The binder covered a largely helical surface of the DUF4219 domain-containing protein from Mikania micrantha, where aromatic and aliphatic side chains lay among polar ones, bordered by lysine-bearing loops. All structures and changes in binding described here came from computation, not experiment.

Target sequence: MAALNKYDTENGTLNKPPMFTPDKYVKWKVRMEGFIRNQDFKLWKSVLEGPFIPTVPAAGAGGAPVPKDPALYSDEDYKRMEVDSKALWLIQMAIPNSIIHAFKKCKYAQELWNSLQQMYAGSDDVKEN

Starting binder, 75 residues: SEEEEKAWAKAFKVMKKFPESLKDGSLSSQLMKQISKMPLPKDLLEKMLNFIEKQGPKTEAAKKLKKEIEKALKQ

A model of the two together, with the target as the first chain:
């Protein structure tokens, strides 16, 4: 059991995500994807595809649906929207506060995930010049 | 230590339910009791406040939980 604690810390456990380290972003990304998928695959879909946003048909406009008035959200709408909130929170818990402050305006899991990629992709090699 | 890692796993399990507590008064009350019994790190409390502010619903459960977290941060 003691030997698994080091492995679990770096890779995370069922209840603890793998902790973000900028120097090892590529490894963290793979492990975090695995963690999110193991919690619930719908969480990972939200990271990849973006949040569920309730819509209604465009009245009189023809074309693409428009966002539903939040005052009209059903219980089912809230349940589906909660998926992204959970995914976002899981990712945020994996990131130190010294780093997460740069991402305060990310509202959705997909935004945070993509912003981390944008900022840290390639960091493993660049820091070792 | 092994005991510190187990304590963190328990705390993390509780905090994993945090987003759900913002819409459910029973879960919110449970979480507020746990916050009062187990002082959480200020970094985590700050994350929770930011999450409520940016992402949380405008429910009474979320408003009450926000006030409890703000109280904990002042201590």
């Amino acid at each position: 059991m003691a030997a698994l604690n080091k492995y679990d810390t770096e890779n995370g456990t069922l209840n603890k995500p793998p902790m973000f380290t900028p120097d090892k972003y590529v490894k963290w990304k793979v492990r975090m994807e695995g963690f999110i998928r193991n919690q619930d695959f719908k969480l990972w879909k939200s990271v990849l595809e973006g949040p569920f946003i309730p819509t209604v048909p465009a009245a009189g406009a023809g074309g693409a649906p428009v966002p539903k008035d939040p005052a009209l959200y059903s219980d089912e709408d809230y349940k589906r929207m909660e998926v992204d909130s959970k995914a976002l929170w899981l990712i945020q818990m994996a990131i130190p506060n010294s780093i997460i402050h740069a991402f305060k305006k990310c509202k959705y899991a997909q935004e945070l995930w993509n912003s981390l990629q944008q900022m840290y992709a390639g960091s493993d090699d660049v820091k070792e010049n | 230590s092994e005991e510190e890692e187990k304590a963190w796993a328990k705390a993390f399990k509780v905090m994993k339910k945090f987003p759900e507590s913002l819409k459910d008064g029973s879960l919110s009350s449970q979480l507020m009791k746990q916050i009062s019994k187990m002082p959480l790190p200020k970094d985590l409390l700050e994350k929770m406040l930011n999450f409520i502010e940016k992402q949380g619903p405008k429910t009474e459960a979320a408003k009450k939980l926000k006030k409890e977290i703000e109280k904990a941060l002042k201590q």

The binder's first helix ran from the target loop around Asn15 to the target helix bearing Lys86 and Trp89. Its third helix also met target Trp89 and reached target Asn97 and Lys107. Every swap was made in the binder, and each mutant was compared with the template, the best design at that point.

## Mutant 1: position 44

Isoleucine in place of Leu44 was predicted to be tolerated. The leucine, in the third helix, had rested against target Trp89, whereas isoleucine only grazed the ring. That contact apparently mattered little, and the template stayed as it was.

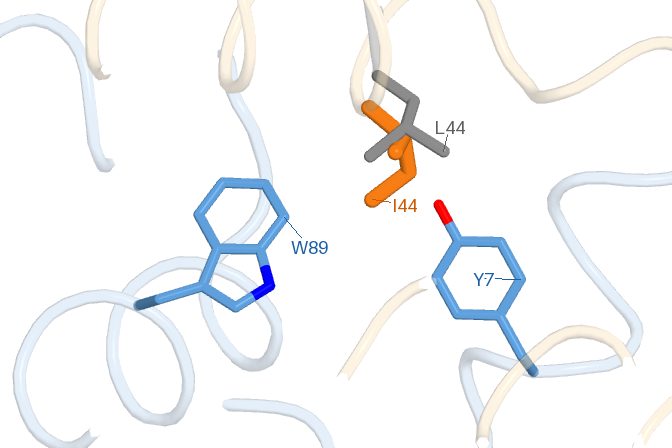
Isoleucine in place of Leu44 near target Tyr7 and Trp89, with the old side chain gray, the new one orange and target residues blue. The close-ups each come from a single predicted structure, whose polar contacts are dashed; only those that persist from model to model count as bonds in the text.

## Mutant 2: positions 16 and 19

Arginine in place of Lys16, with lysine in place of Pro19, was predicted to be severely damaging. In the first helix, binder Lys16 had hydrogen-bonded to target Gln39, and Pro19 had sat against target Ser85 and Trp89. No reliable pose emerged for the mutant. A long, charged side chain may have fitted poorly where the compact proline had been, but either swap could have been responsible.

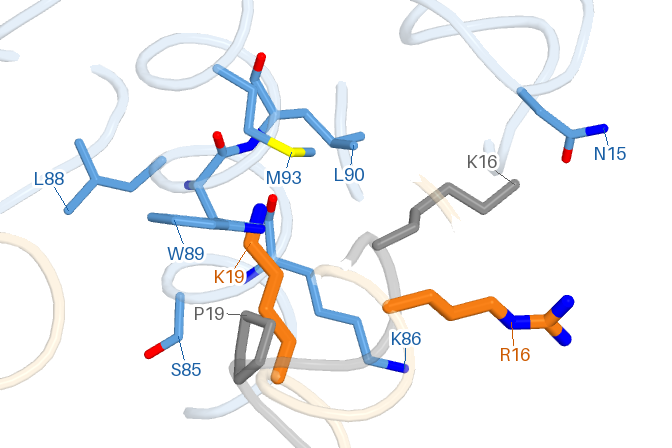
Lysine in place of Pro19 and arginine in place of Lys16, overlaid on the template's pose near target Ser85, Lys86 and Trp89.

## Mutant 3: positions 18 and 19

Leucine in place of Phe18 and alanine in place of Pro19 were together predicted to be very damaging. Both original residues had touched target Trp89, and the mutant could not be placed with confidence. Shrinking two neighbours may have left too little surface against the indole ring, though their separate effects were unresolved.

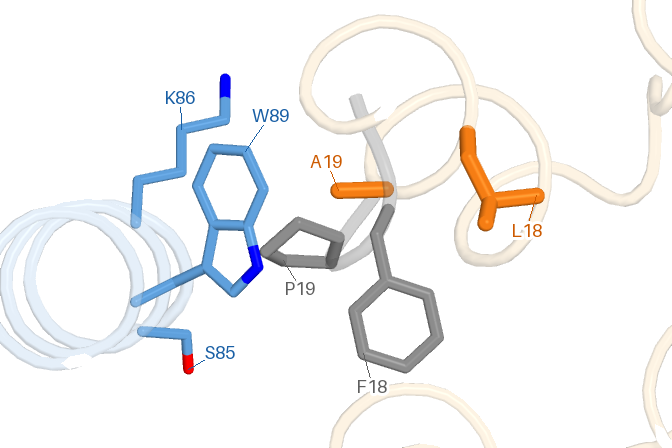
Alanine in place of Pro19 and leucine in place of Phe18, beside target Ser85, Lys86 and Trp89.

## Mutant 4: positions 12 and 51

With leucine in place of Phe12 and methionine in place of Phe51, the predicted effect was heavily damaging. Binder Phe12 had nestled among target Asn15, Lys16, Pro17, Phe35 and Met93, while binder Phe51 had covered target Ser85, Leu88 and Trp89. The new contacts were uncertain. Both replacements were hydrophobic, which suggested that ring size or shape mattered at one site at least.

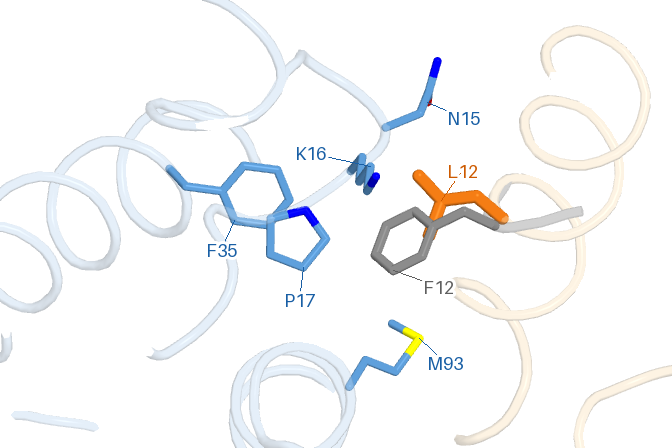
Leucine in place of Phe12, overlaid on the template's pose among target Pro17, Phe35 and Met93.

## Mutant 5: positions 18 and 19

Asparagine in place of Phe18, paired with isoleucine in place of Pro19, was predicted to be strongly damaging. The old pair had lain against target Trp89, and the new pair gave no trustworthy complex. A polar amide may have been a poor partner for the indole, or the branched isoleucine may have crowded it.

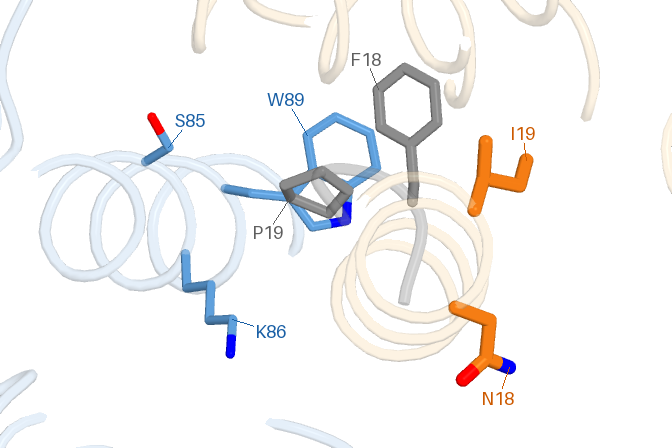
Isoleucine in place of Pro19 and asparagine in place of Phe18, overlaid on the template's pose beside target Ser85, Lys86 and Trp89.

## Mutant 6: positions 12 and 18

Putting glycine in place of Phe12 and tyrosine in place of Phe18 was predicted to be severely damaging, and it left the binding pose undefined. Glycine removed the ring that had met target Pro17, Phe35 and Met93, and it also tends to loosen helices. That seemed the likelier cause, although the added hydroxyl near target Trp89 could have contributed.

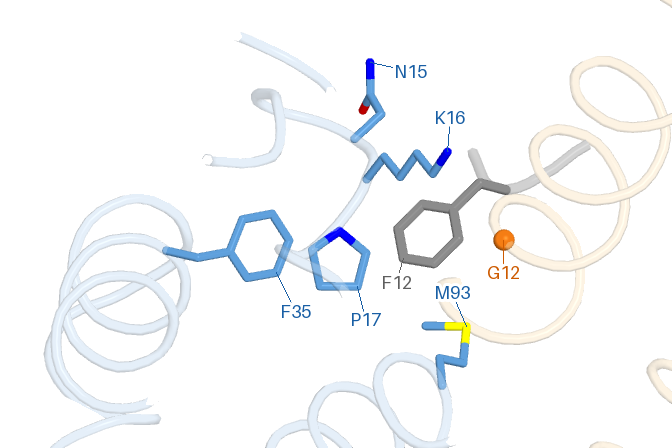
Glycine in place of Phe12, overlaid on the template's pose near target Pro17, Phe35 and Met93.

## Mutant 7: position 47

Methionine in place of Lys47 was, on its own, predicted to be highly damaging. This third-helix lysine had lain along target Trp89 and Asn97 and hydrogen-bonded to the backbone of target Gln92 and Ile95. Methionine offers similar reach but cannot donate those bonds, which plausibly explained why no dependable pose was found.

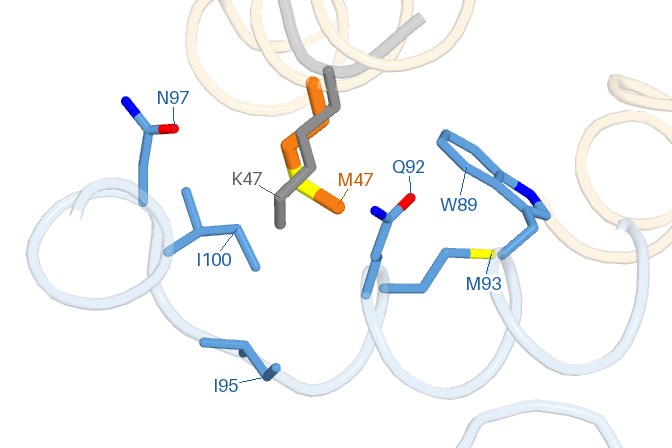
Methionine in place of Lys47, near target Trp89, Gln92, Ile95 and Asn97.

## Mutant 8: position 15

Valine in place of Met15 was predicted to be advantageous. This first-helix position kept its backbone hydrogen bond to target Trp89, and valine added packing against both that ring and target Met93. Binder Lys47 also gained a hydrogen bond to the backbone of target Met93. The short, branched side chain seemed to fit more snugly, and this mutant became the template.

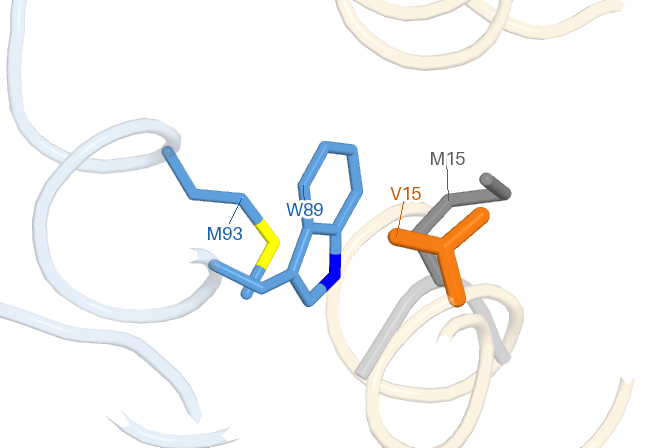
Valine in place of Met15, beside target Trp89 and Met93.

## Mutant 9: positions 5 and 20

The combination of glutamine in place of Glu5 and arginine in place of Glu20 was predicted to be damaging. These first-helix glutamates had formed salt bridges with target Lys16 and Lys86, respectively. Both bridges disappeared, leaving glutamine just brushing target Lys16 and arginine scarcely reaching target Glu82. Binder Lys47 also lost its bond to target Met93. Poorer charge pairing was a reasonable explanation, and neither swap was kept.

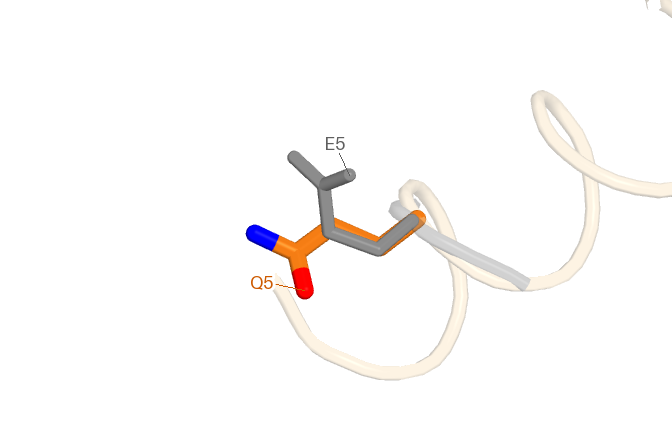
Glutamine in place of Glu5, with the old binder overlaid on the new pose and no target residue close enough to draw.

## Mutant 10: position 16

For asparagine in place of Lys16, the predicted effect was damaging. The hydrogen bond to target Gln39 gave way to a backbone hydrogen bond with target Lys86, perhaps because asparagine was too short to reach the old partner. Binder Pro19 shifted from target Ser85 to Lys86, and binder Lys47 lost its bond to target Met93. A new salt bridge from binder Lys23 to target Glu82 apparently did not compensate.

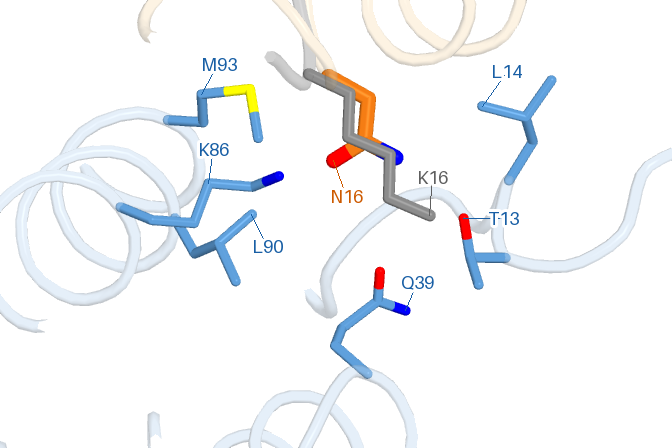
Asparagine in place of binder Lys16, near target Gln39, Lys86 and Leu90.

## Mutant 11: positions 13 and 54

Glutamine in place of both Lys13 and Lys54 was predicted to be advantageous. Neither lysine had engaged the target consistently. Now binder Gln13 hydrogen-bonded to the backbone of target Asn15, and binder Gln54 leaned on target Lys104. Binder Lys47 traded its bond to target Met93 for packing there and a bond to target Asn97, while binder Glu5 lost its salt bridge. Neutral amides may have suited these lysine-bearing loops better than positive charges, though neither swap was tested alone. Both entered the template.

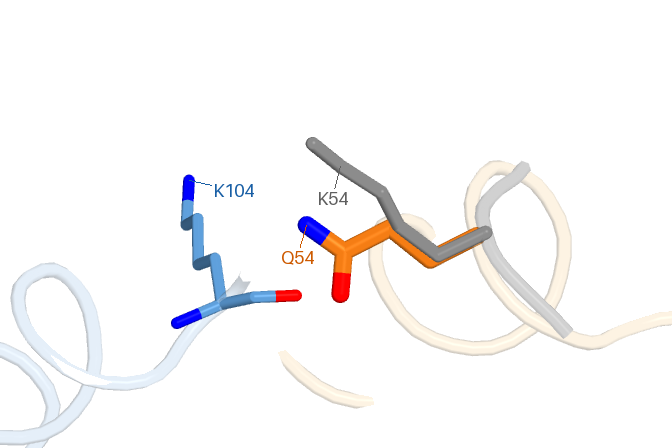
Glutamine in place of Lys54, beside target Lys104.

## Mutant 12: positions 32 and 55

Leucine in place of Met32, with lysine in place of Gln55, was predicted to be neutral. Position 32, in the second helix, had no lasting target contact either way. At position 55, packing against target Leu88 and Lys107 was lost, and a hydrogen bond moved from the backbone of target Cys106 to that of Lys107. This edge of the interface seemed adaptable, and the template was unchanged.

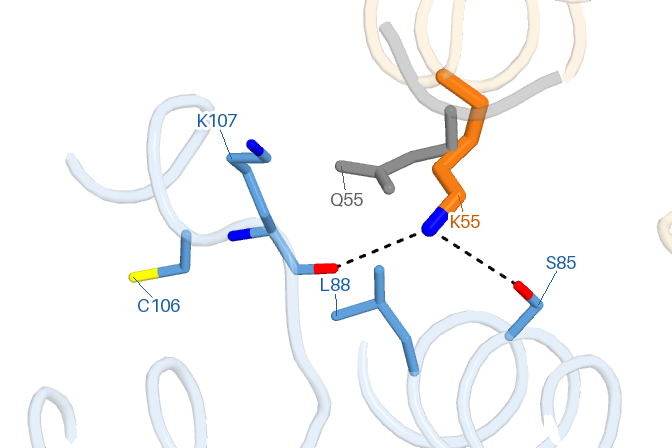
Lysine in place of Gln55, near target Leu88, Cys106 and Lys107.

## Mutant 13: positions 20 and 51

Aspartate in place of Glu20 and isoleucine in place of Phe51 made a pair predicted to be damaging. Aspartate kept the salt bridge to target Lys86 but lost the glutamate's packing and sat near the like charge of target Glu82. Isoleucine held target Trp89 but gave up Ser85 and Leu88, and binder Gln55 no longer rested on target Leu88 and Lys107. Repulsion, thinner packing or both could have accounted for the decline.

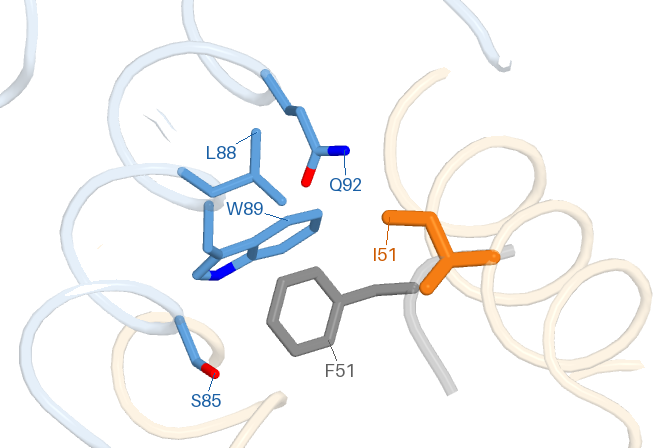
Isoleucine in place of Phe51, near target Ser85, Leu88 and Trp89.

## Mutant 14: positions 12 and 47

Tyrosine in place of Phe12, together with methionine in place of Lys47, was predicted to be very damaging. Tyrosine preserved the ring's contacts and added a hydrogen bond to target Gln39. Methionine still touched target Trp89 and Asn97, but lost the packing against target Met93 and the hydrogen bonds to target Gln92, Ile95 and Asn97. Given its effect alone in mutant 7, methionine was the probable cause.

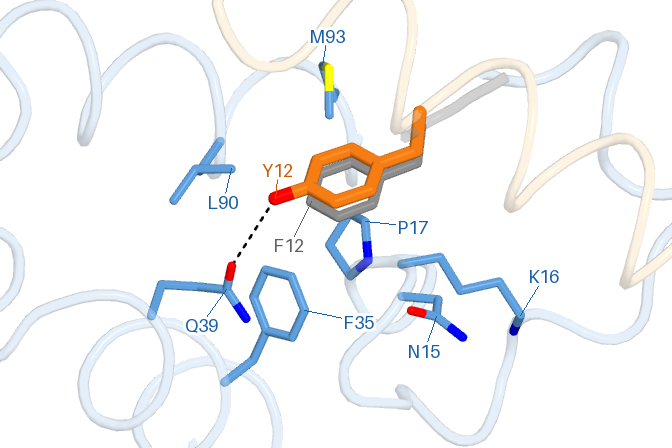
Tyrosine in place of Phe12, among target Pro17, Phe35, Gln39 and Met93.

## Mutant 15: position 9

Isoleucine in place of Ala9 was predicted to be tolerated, with no clear gain. The first-helix alanine had only skimmed target Asn15 and Lys16. Isoleucine made fuller contact with that lysine, and binder Gln54 gained a bond to the backbone of target Cys106. The added contacts did not explain the flat result, and the swap was not retained.

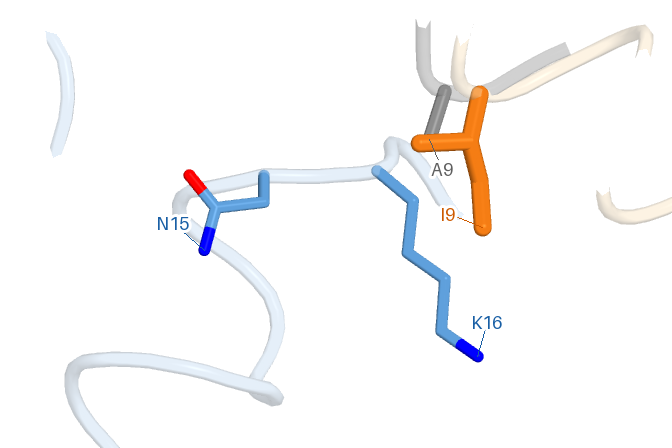
Isoleucine in place of Ala9, beside target Asn15 and Lys16.

## Mutant 16: positions 18 and 69

With leucine in place of Phe18 and valine in place of Ile69, the predicted effect was advantageous. Leucine lay against target Trp89 as phenylalanine had, while position 69, in the fourth helix, made no persistent target contact before or after. Binder Gln54 gained hydrogen bonds to target Gln92 and the Cys106 backbone, and binder Gln55 gained one to target Ser85, although Gln55 and binder Leu44 lost packing. The third helix may have settled differently, but neither swap could be credited alone, and both were kept. In hindsight, this pointed to the loss of Pro19 as the trouble in mutant 3, albeit on a different template.

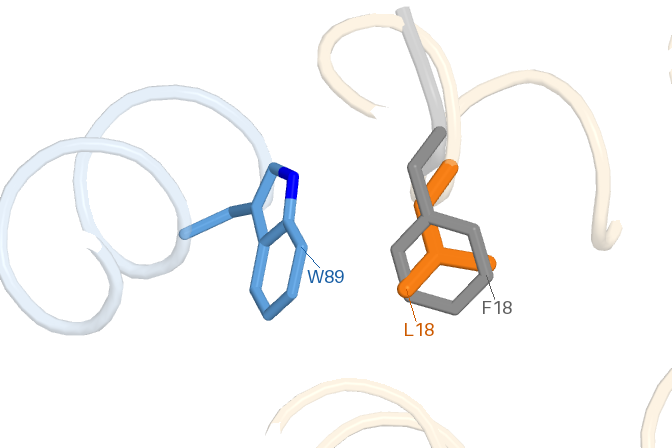
Leucine in place of Phe18, beside target Trp89.

## The final design and what the target wanted

Mutant 16 was the best design overall and was predicted to bind far better than the start. It carried glutamine in place of Lys13 and Lys54, valine in place of Met15 and Ile69, and leucine in place of Phe18.

Final sequence: SEEEEKAWAKAFQVVKKLPESLKDGSLSSQLMKQISKMPLPKDLLEKMLNFIEQQGPKTEAAKKLKKEVEKALKQ

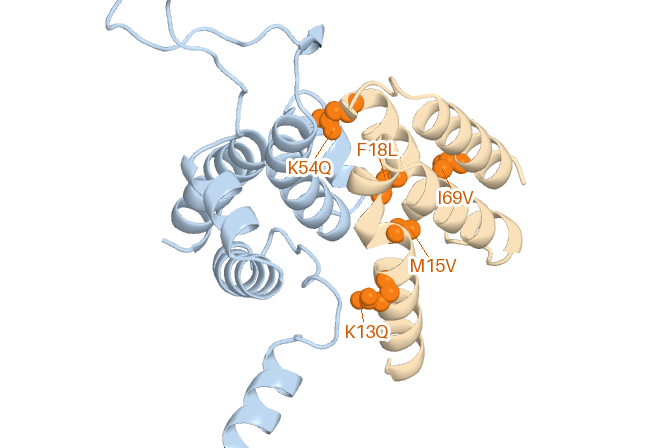
The final complex, with the target pale blue, the binder pale orange and side chains that differ from the start as orange spheres.

The predictions favored a close hydrophobic collar around target Trp89, formed by binder Val15, Leu18, Pro19, Met48 and Phe51. Position 15 preferred valine to methionine, and position 18 did not need an aromatic ring. They also favored a ring at binder position 12, against target Pro17, Phe35 and Met93, and most clearly a lysine at binder position 47, bonding to the target backbone. Around this core, the better designs had glutamates at positions 5 and 20 near target lysines, lysine at 16, and neutral glutamines at 13 and 54 reaching the target's loops.

The predictions argued against methionine at binder position 47 and asparagine at 16. On the less direct evidence of paired swaps, they also discouraged replacing Pro19, shrinking Phe12 or Phe51, and shortening Glu20 or reversing its charge.